# Shaping a minibinder's interface with a phage tail protein

The starting design, a 94-residue minibinder, pairs its second strand with the edge of a sheet in its target, a phage tail protein. Its second helix lies across neighboring target loops, and its first helix reaches toward the end of the target chain.

Target sequence: MILDEQALFSKEQAVTASAASTNVIKVNGDIGKGEPVEILAQVVAAFATCTSVKVGVQTDDAENFSNAVTLAETGAIAVASLVAGYKFPIKFLPKGIKKYLRLYYTVAGSNATTGKITAGIVDGSNEGHHIA

Starting binder: QNIFQRKRQQRAQARARMPKQPTRTTKKGTTIITGSKRYFERNVRRVKAFKQLDRLEYRLYKAKKDGSPAAKREYRRLMREYNRVDARLMRLMQ

Folding the sequences together gives this model.
């Protein structure tokens, strides 16, 4: 599974406290023409010190997200599970997308002292699951 | 290198040559990716084709390892399908 490097919400983003993804994607409405659009949000450096992290998908017609709508959200994922390689349980873009799309990371408890996320729209390539 | 490794390299090169999506940075430092809706709509079709190729490579590997006359016929059939899907994916990256 490969992310589209031109459609990343976050590239190795350090998430110490609740924050939006560093990137916003302007999609101008739902995409996929009724077919699911895959996304991935993955821990790339383990979290520590916080209690949990949630990943939400937010949309707005304003690029400053002054009227952000949360379309989908994971449950709070305990810090013990947030090791490098962990994939948040949010696999598809929700419907109801306005002009702009971002992720929002909610950090509970104390601020994280470590922890990074890479997230984006999947544009996968086969990687070869066997050797000839 | 085998044919599948070569094909994966060719697809990686084609992916690297895809048109760049424009970006801009707001005055507060947020990066806005302003790619076309057509680009994102074609993403779904590319992902499906990549997954099809992945499944076909596994089936081709199994048929080659089997080596029976029936498996050799299946290998040829699967290889034709592989080439069709690969060509479609290459067009989707243009």
């Amino acid at each position: 599974m490969i992310l589209d490097e031109q459609a990343l919400f976050s590239k190795e983003q350090a998430v110490t406290a609740s924050a939006a993804s560093t990137n916003v994607i302007k999609v101008n409405g739902d995409i996929g023409k009724g077919e699911p659009v895959e996304i991935l949000a993955q821990v790339v450096a383990a979290f520590a010190t916080c209690t949990s992290v949630k990943v939400g998908v937010q949309t707005d017609d304003a690029e400053n997200f002054s009227n952000a709508v949360t379309l989908a959200e994971t449950g709070a994922i305990a810090v013990a599970s947030l090791v490098a390689g962990y994939k948040f349980p949010i696999k598809f873009l929700p419907k109801g997308i306005k002009k702009y799309l971002r992720l929002y990371y909610t950090v509970a408890g104390s601020n994280a002292t470590t922890g990074k996320i890479t997230a984006g729209i999947v544009d996968g390539s086969n990687e070869g699951h066997h050797i000839a | 290198q085998n044919i599948f490794q070569r094909k994966r390299q060719q697809r990686a090169q084609a992916r690297a040559r895809m048109p760049k999506q424009p970006t801009r940075t707001t005055k507060k430092g947020t990066t806005i990716i302003t790619g076309s809706k057509r680009y994102f709509e074609r993403n779904v079709r590319r992902v499906k084709a990549f997954k099809q190729l992945d499944r076909l490579e596994y089936r081709l590997y199994k048929a080659k390892k089997d080596g029976s006359p029936a498996a050799k016929r299946e290998y040829r059939r699967l290889m034709r399908e592989y080439n069709r899907v690969d060509a479609r994916l290459m067009r989707l990256m243009q």

All structures and outcomes here are computed, not measured in an assay. Each candidate is built from the current lead, the best design so far, and compared with it. Residues belong to the binder unless identified as the target's.

## The second helix and the target's loops

What follows from serine in place of Lys20 and asparagine in place of Phe50? Predicted binding is essentially unchanged. Loop position 20 only brushes target Gln6 either way. On the second helix, Phe50 rests against target Gly124 and Ser125, while asparagine keeps the glycine contact and hydrogen-bonds to target Ser125 and Glu127. Polar bonding may offset the missing ring. The starting design remains the lead.

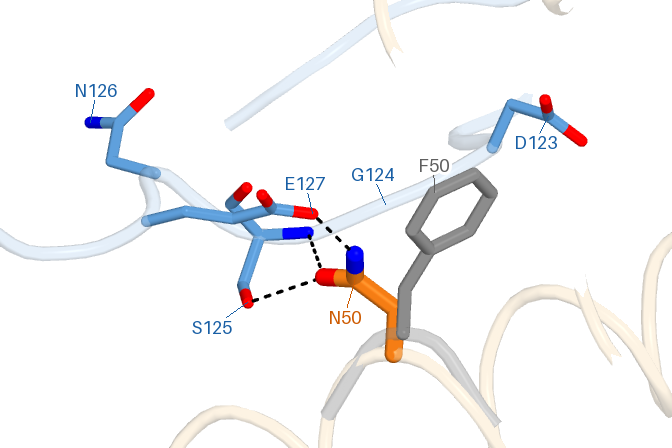
Asparagine in place of Phe50 near target Gly124, Ser125 and Glu127, with the old side chain gray, the new one orange and target residues blue. These views use one predicted model apiece and draw its polar contacts as dashes; the text counts only contacts that most of the models share.

How does the second helix take isoleucine in place of Tyr39 and glutamine in place of Asn43? The result is a predicted loss. Isoleucine lacks a hydroxyl and gives up tyrosine's hydrogen bond and packing with target Asp4. Glutamine reaches the backbone of target Ile121 and Val122 but drops asparagine's hydrogen bond to target Asp123. Either lost bond could be responsible.

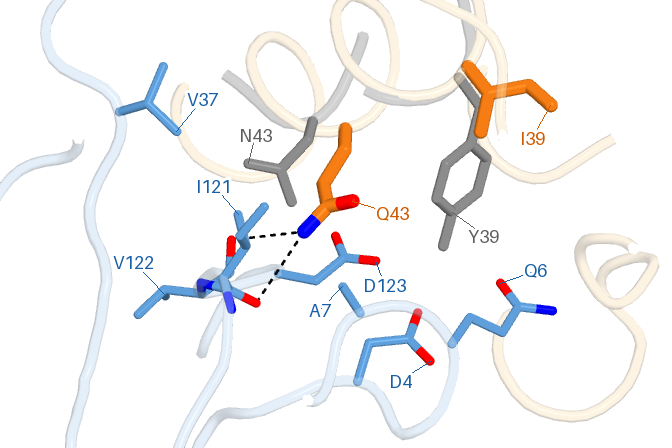
Isoleucine in place of Tyr39 and glutamine in place of Asn43, with target Asp4, Ile121, Val122 and Asp123.

What about isoleucine in place of Val44 and phenylalanine in place of Met93? This candidate comes out ahead in the prediction and becomes the current lead. On the second helix, isoleucine keeps valine's contacts with target Glu35 and Val37 but loses target Gly32. Phe93, on the third helix, grazes target Asp123, where methionine had no lasting contact. Gly35 also gains a backbone bond to target Lys26. The contacts single out neither edit.

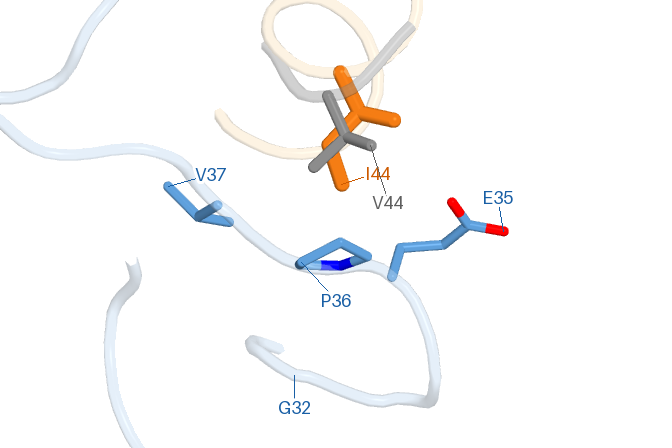
Isoleucine in place of Val44, beside target Gly32, Glu35 and Val37.

How does tyrosine in place of Phe50 fare, alongside glutamine in place of Arg88? Predicted binding is reduced. The ring keeps target Gly124 and Ser125 and picks up target Glu127, but leaves target Asp123 and Asn126. Position 88, on the third helix, stays clear of the target. Since polar asparagine was tolerated at 50, the enlarged ring's fit is a likelier cause than polarity.

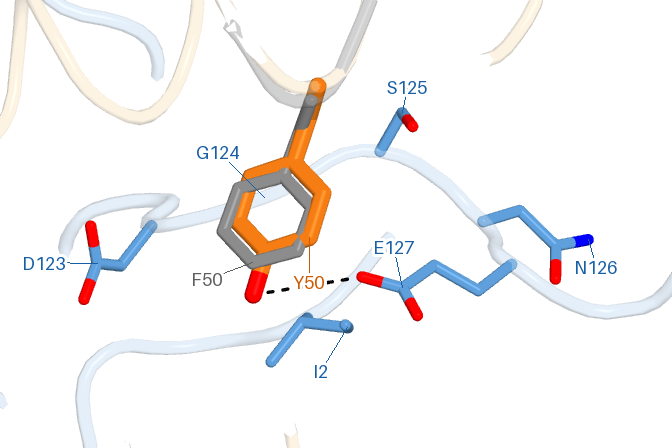
Tyrosine in place of Phe50, along target residues Asp123 to Glu127.

What happens with arginine in place of Met18 and glutamate in place of Ile44? There is a predicted gain, and both edits carry forward. Loop residue Met18 only skims target Gln6 and Asp123, whereas arginine lies against that glutamine and forms a salt bridge with target Asp4. Glu44 puts like charge beside target Glu35, which loses its bridge to Lys48. Arginine is therefore the more plausible source of the gain.

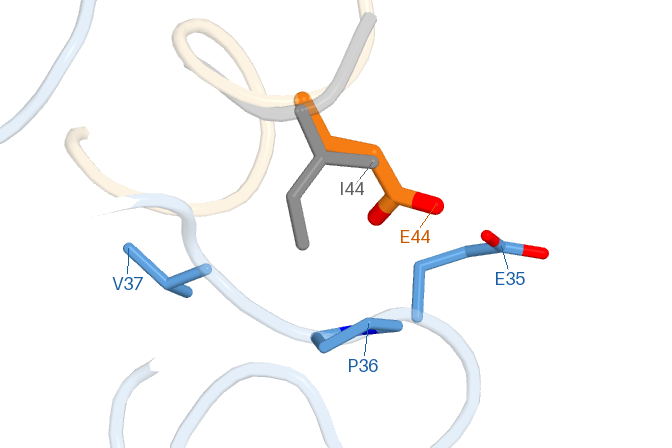
Glutamate in place of Ile44, near target Glu35 and Val37.

## The paired strand and flanking helices

What comes of glutamate in place of Gln21 and leucine in place of Gly35? The pair is computed to be favorable and enters the current lead. In the loop, Glu21 keeps the backbone bond to target Gln6 and adds side-chain packing. On the second strand, leucine supplies a hydrophobic side chain against target Ile25, and backbone pairing extends from target Lys26 to Asn28. Arg18 also gains a bridge to target Asp123. A better-seated strand may help, though neither edit is isolated.

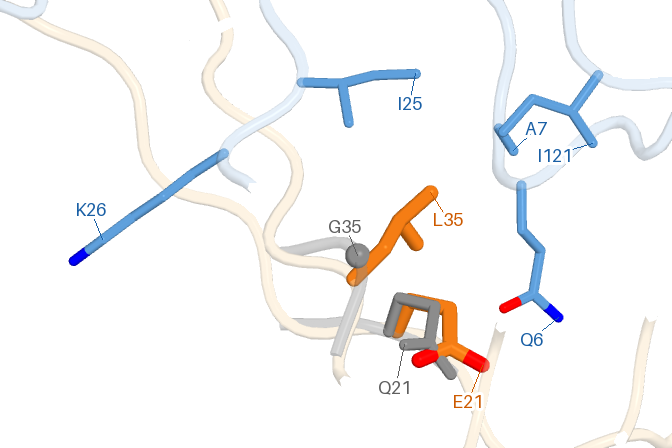
Leucine in place of Gly35 and glutamate in place of Gln21, with target Gln6, Ile25 and Lys26.

Does serine in place of Arg8, with asparagine in place of Ser36, make a difference? The prediction holds level. On the first helix, position 8 trades glancing contacts with target Asn126 and Gly128 for one with target Glu127. On the strand, Asn36 sits more snugly against target Asn28 than serine does, without evident benefit.

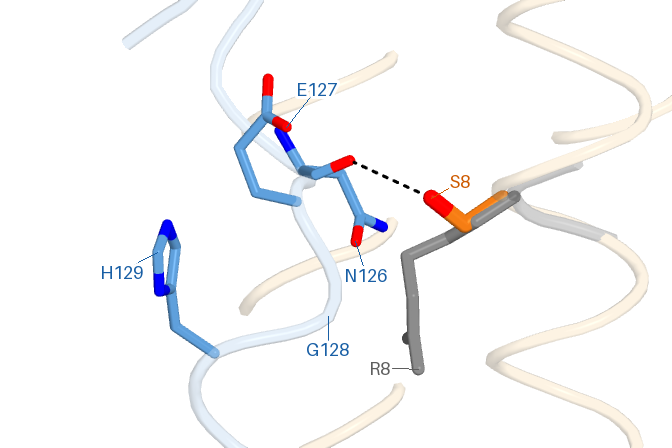
Serine in place of Arg8, near target Asn126, Glu127 and Gly128.

How about histidine in place of Lys48 and glutamine in place of Asp54, both on the second helix? Predicted binding stays about the same. Histidine loses lysine's faint contact with target Glu35, and glutamine exchanges a hydrogen bond to target Ser125 for light contact. That bond appears dispensable.

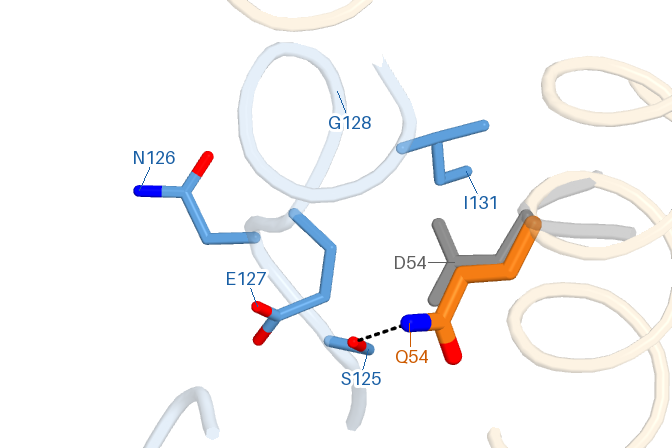
Glutamine in place of Asp54, near target Ser125 and Glu127.

What is the effect of alanine in place of Glu44 and methionine in place of Leu60? It is computed to be neutral. In the current lead, Glu44 touches target Glu35 and hydrogen-bonds to its backbone, and alanine does neither. Position 60, farther along the helix, is away from the interface. This suggests that Arg18 drove the earlier gain shared with Glu44.

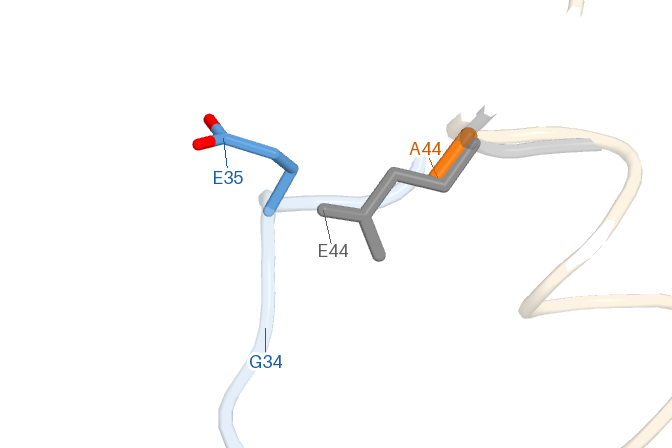
Alanine in place of Glu44, beside target Gly34 and Glu35.

How does the second strand respond to phenylalanine in place of Ile32 and methionine in place of Ser36? The predicted loss is large, and the binder docks differently. Position 32 leaves target Glu63 for target Val44, Ala84 and Gly85, while position 36 leaves target Asn28 for target Gln42 and Val44. These bulkier hydrophobic groups may disrupt the original seating or favor another patch, and their effects cannot be separated.

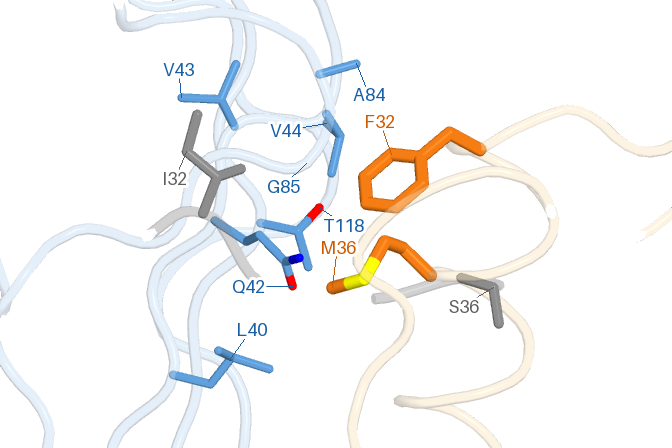
Phenylalanine in place of Ile32 and methionine in place of Ser36 near target Gln42, Val44, Ala84 and Gly85, with the old binder overlaid on the new pose.

## Charged contacts and the sheet edge

What results from arginine in place of Lys48 and tyrosine in place of Phe93? Predicted binding hardly moves, so the current lead stands. Arg48 has no lasting partner. Tyr93 turns a grazing contact with target Asp123 into a hydrogen bond, but Arg15 and Arg18 lose their bridges to that aspartate. The side chains may be competing for it.

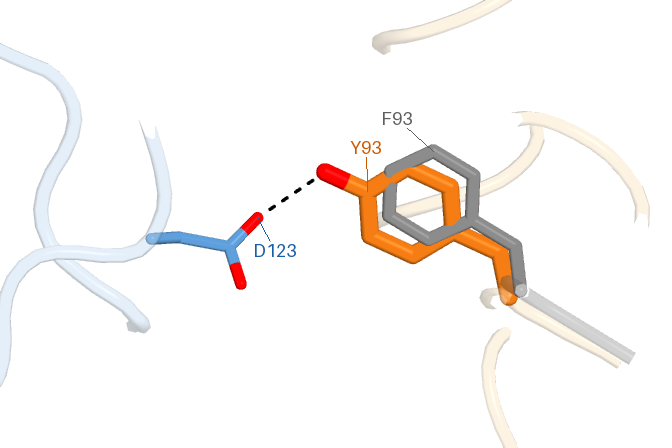
Tyrosine in place of Phe93, next to target Asp123.

What about valine in place of Ile33 and alanine in place of Lys37? The candidate ties in the prediction. Valine loses side-chain contact with target Asn23 but preserves backbone pairing with target Val24 and Lys26, which probably matters more. At the start of the second helix, position 37 swaps a backbone bond to target Asn28 for contact with target Gly29.

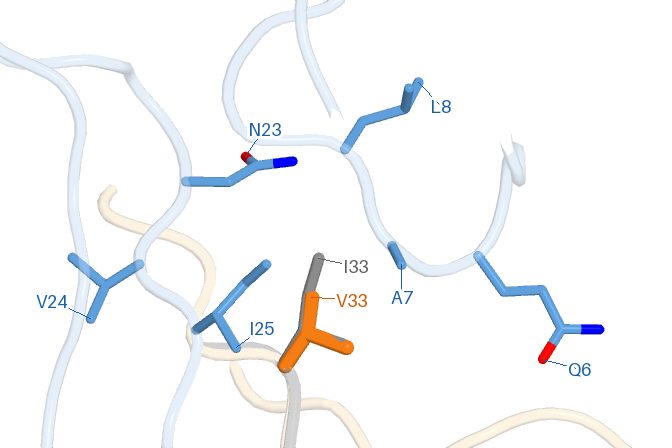
Valine in place of Ile33, alongside target Asn23, Val24 and Ile25.

What do arginine in place of Lys20 and lysine in place of Arg24 do? They leave predicted binding unchanged. Position 20 still only brushes target Gln6. On the first strand, Lys24 retains the salt bridge with target Glu63, so either positive side chain seems to serve.

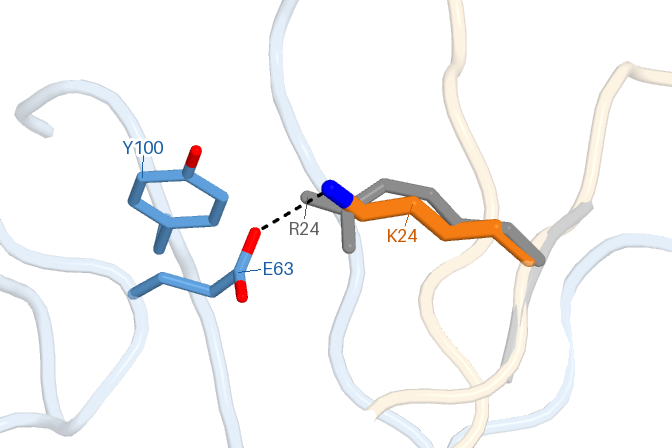
Lysine in place of Arg24, with target Glu63 and Tyr100.

## The hydrophobic patch and the surroundings of target Gln6

How does the second helix fare with aspartate in place of Phe40 and isoleucine in place of Lys51? This candidate comes out behind in the prediction. Phe40 nestles among target Ile31, Val37 and Ile121, while aspartate reaches only the first. Position 51 merely shifts a faint contact from target Glu38 to Ser125. A short, charged group on a hydrophobic patch is the likelier cause.

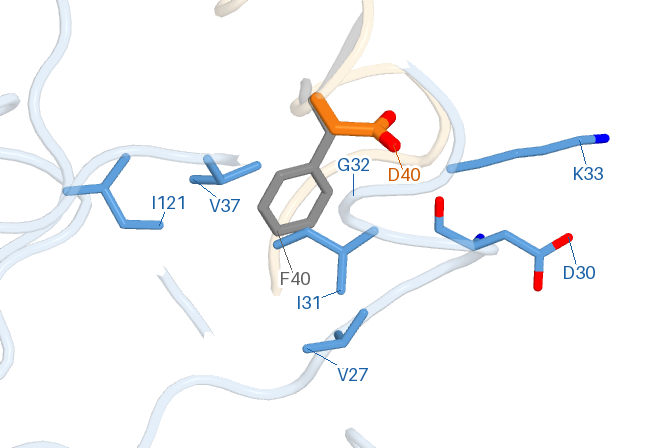
Aspartate in place of Phe40, among target Ile31, Val37 and Ile121.

What follows from aspartate in place of Glu21 and alanine in place of Arg24? Predicted binding is reduced. The shorter Asp21 keeps its backbone bond to target Gln6 but loses the packing. Alanine cannot form the bridge to target Glu63 that arginine and lysine both make. Either loss could contribute.

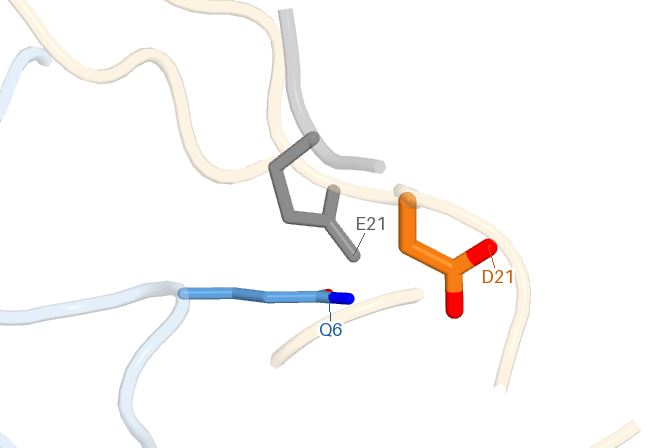
Aspartate in place of Glu21, beside target Gln6.

How do glutamine in place of Arg18 and aspartate in place of Glu44 compare with the current lead? They are computed to be unfavorable. Uncharged Gln18 forfeits the bridges to target Asp4 and Asp123 and only skims target Gln6. Asp44 loses packing with target Glu35 but still bonds to its backbone. Because alanine was tolerated at 44, the missing arginine is the main suspect.

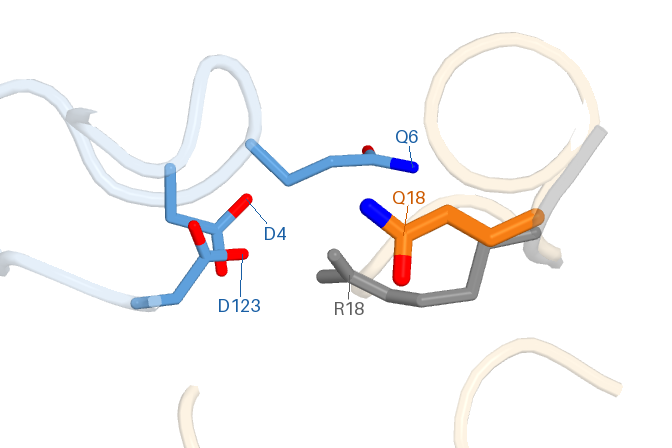
Glutamine in place of Arg18, with target Asp4, Gln6 and Asp123.

What happens with isoleucine in place of Leu35 and histidine in place of Tyr39? Predicted binding falls sharply. Isoleucine preserves leucine's strand pairing and contact with target Ile25. Histidine still hydrogen-bonds to target Asp4 but loses tyrosine's packing there and against target Ile121. Arg15 also lets go of target Asp123. Both replacements of Tyr39 accompany losses, hinting that its ring matters, though these contacts do not fully explain so large a drop.

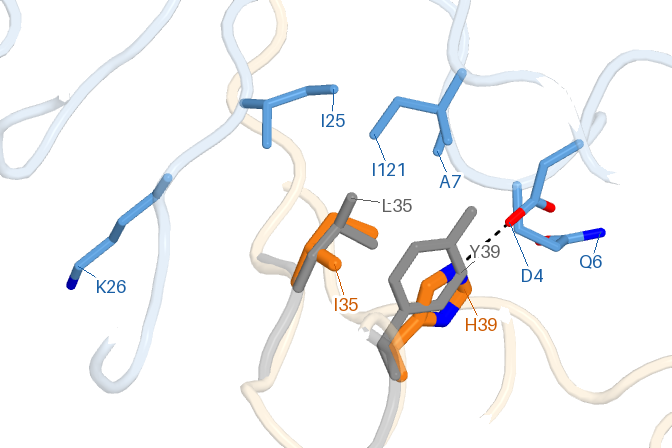
Isoleucine in place of Leu35 and histidine in place of Tyr39, with target Asp4, Ile25 and Ile121.

## What this target wants

The best design carries Arg18, Glu21, Leu35, Glu44 and Phe93. It comes out far ahead of the start in the prediction, with a confidently modelled interface.

Final binder: QNIFQRKRQQRAQARARRPKEPTRTTKKGTTIITLSKRYFERNERRVKAFKQLDRLEYRLYKAKKDGSPAAKREYRRLMREYNRVDARLMRLFQ

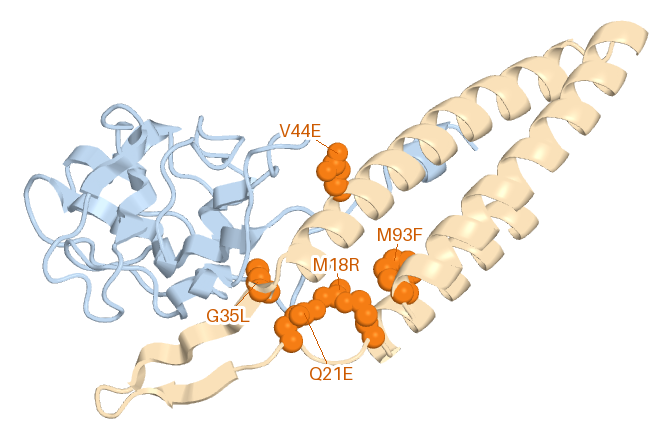
The final complex, with the target pale blue, the binder pale orange and side chains that differ from the start as orange spheres.

Because edits came in pairs, preferences at single positions are inferences. The predictions favor a strand whose backbone pairs with target Val24, Lys26 and Asn28, with Leu35 against target Ile25. Beside it, they favor Phe40 on the hydrophobic patch, Tyr39 spanning target Asp4 and Ile121, and Asn43 bonding to target Val122 and Asp123.

They also favor positive side chains facing the target's acids: Arg18 at Asp4 and Asp123, the unedited Arg15 and Arg46 at Asp123, and arginine or lysine at position 24 for Glu63. Glu21 supplies the reach to lie against target Gln6. Positions 8, 20, 44, 48 and 54 appear more forgiving.

The predictions argue against bulky replacements at 32 and 36 together, aspartate at 40, tyrosine at 50, removing the charge at 18 or 24, and giving up Tyr39.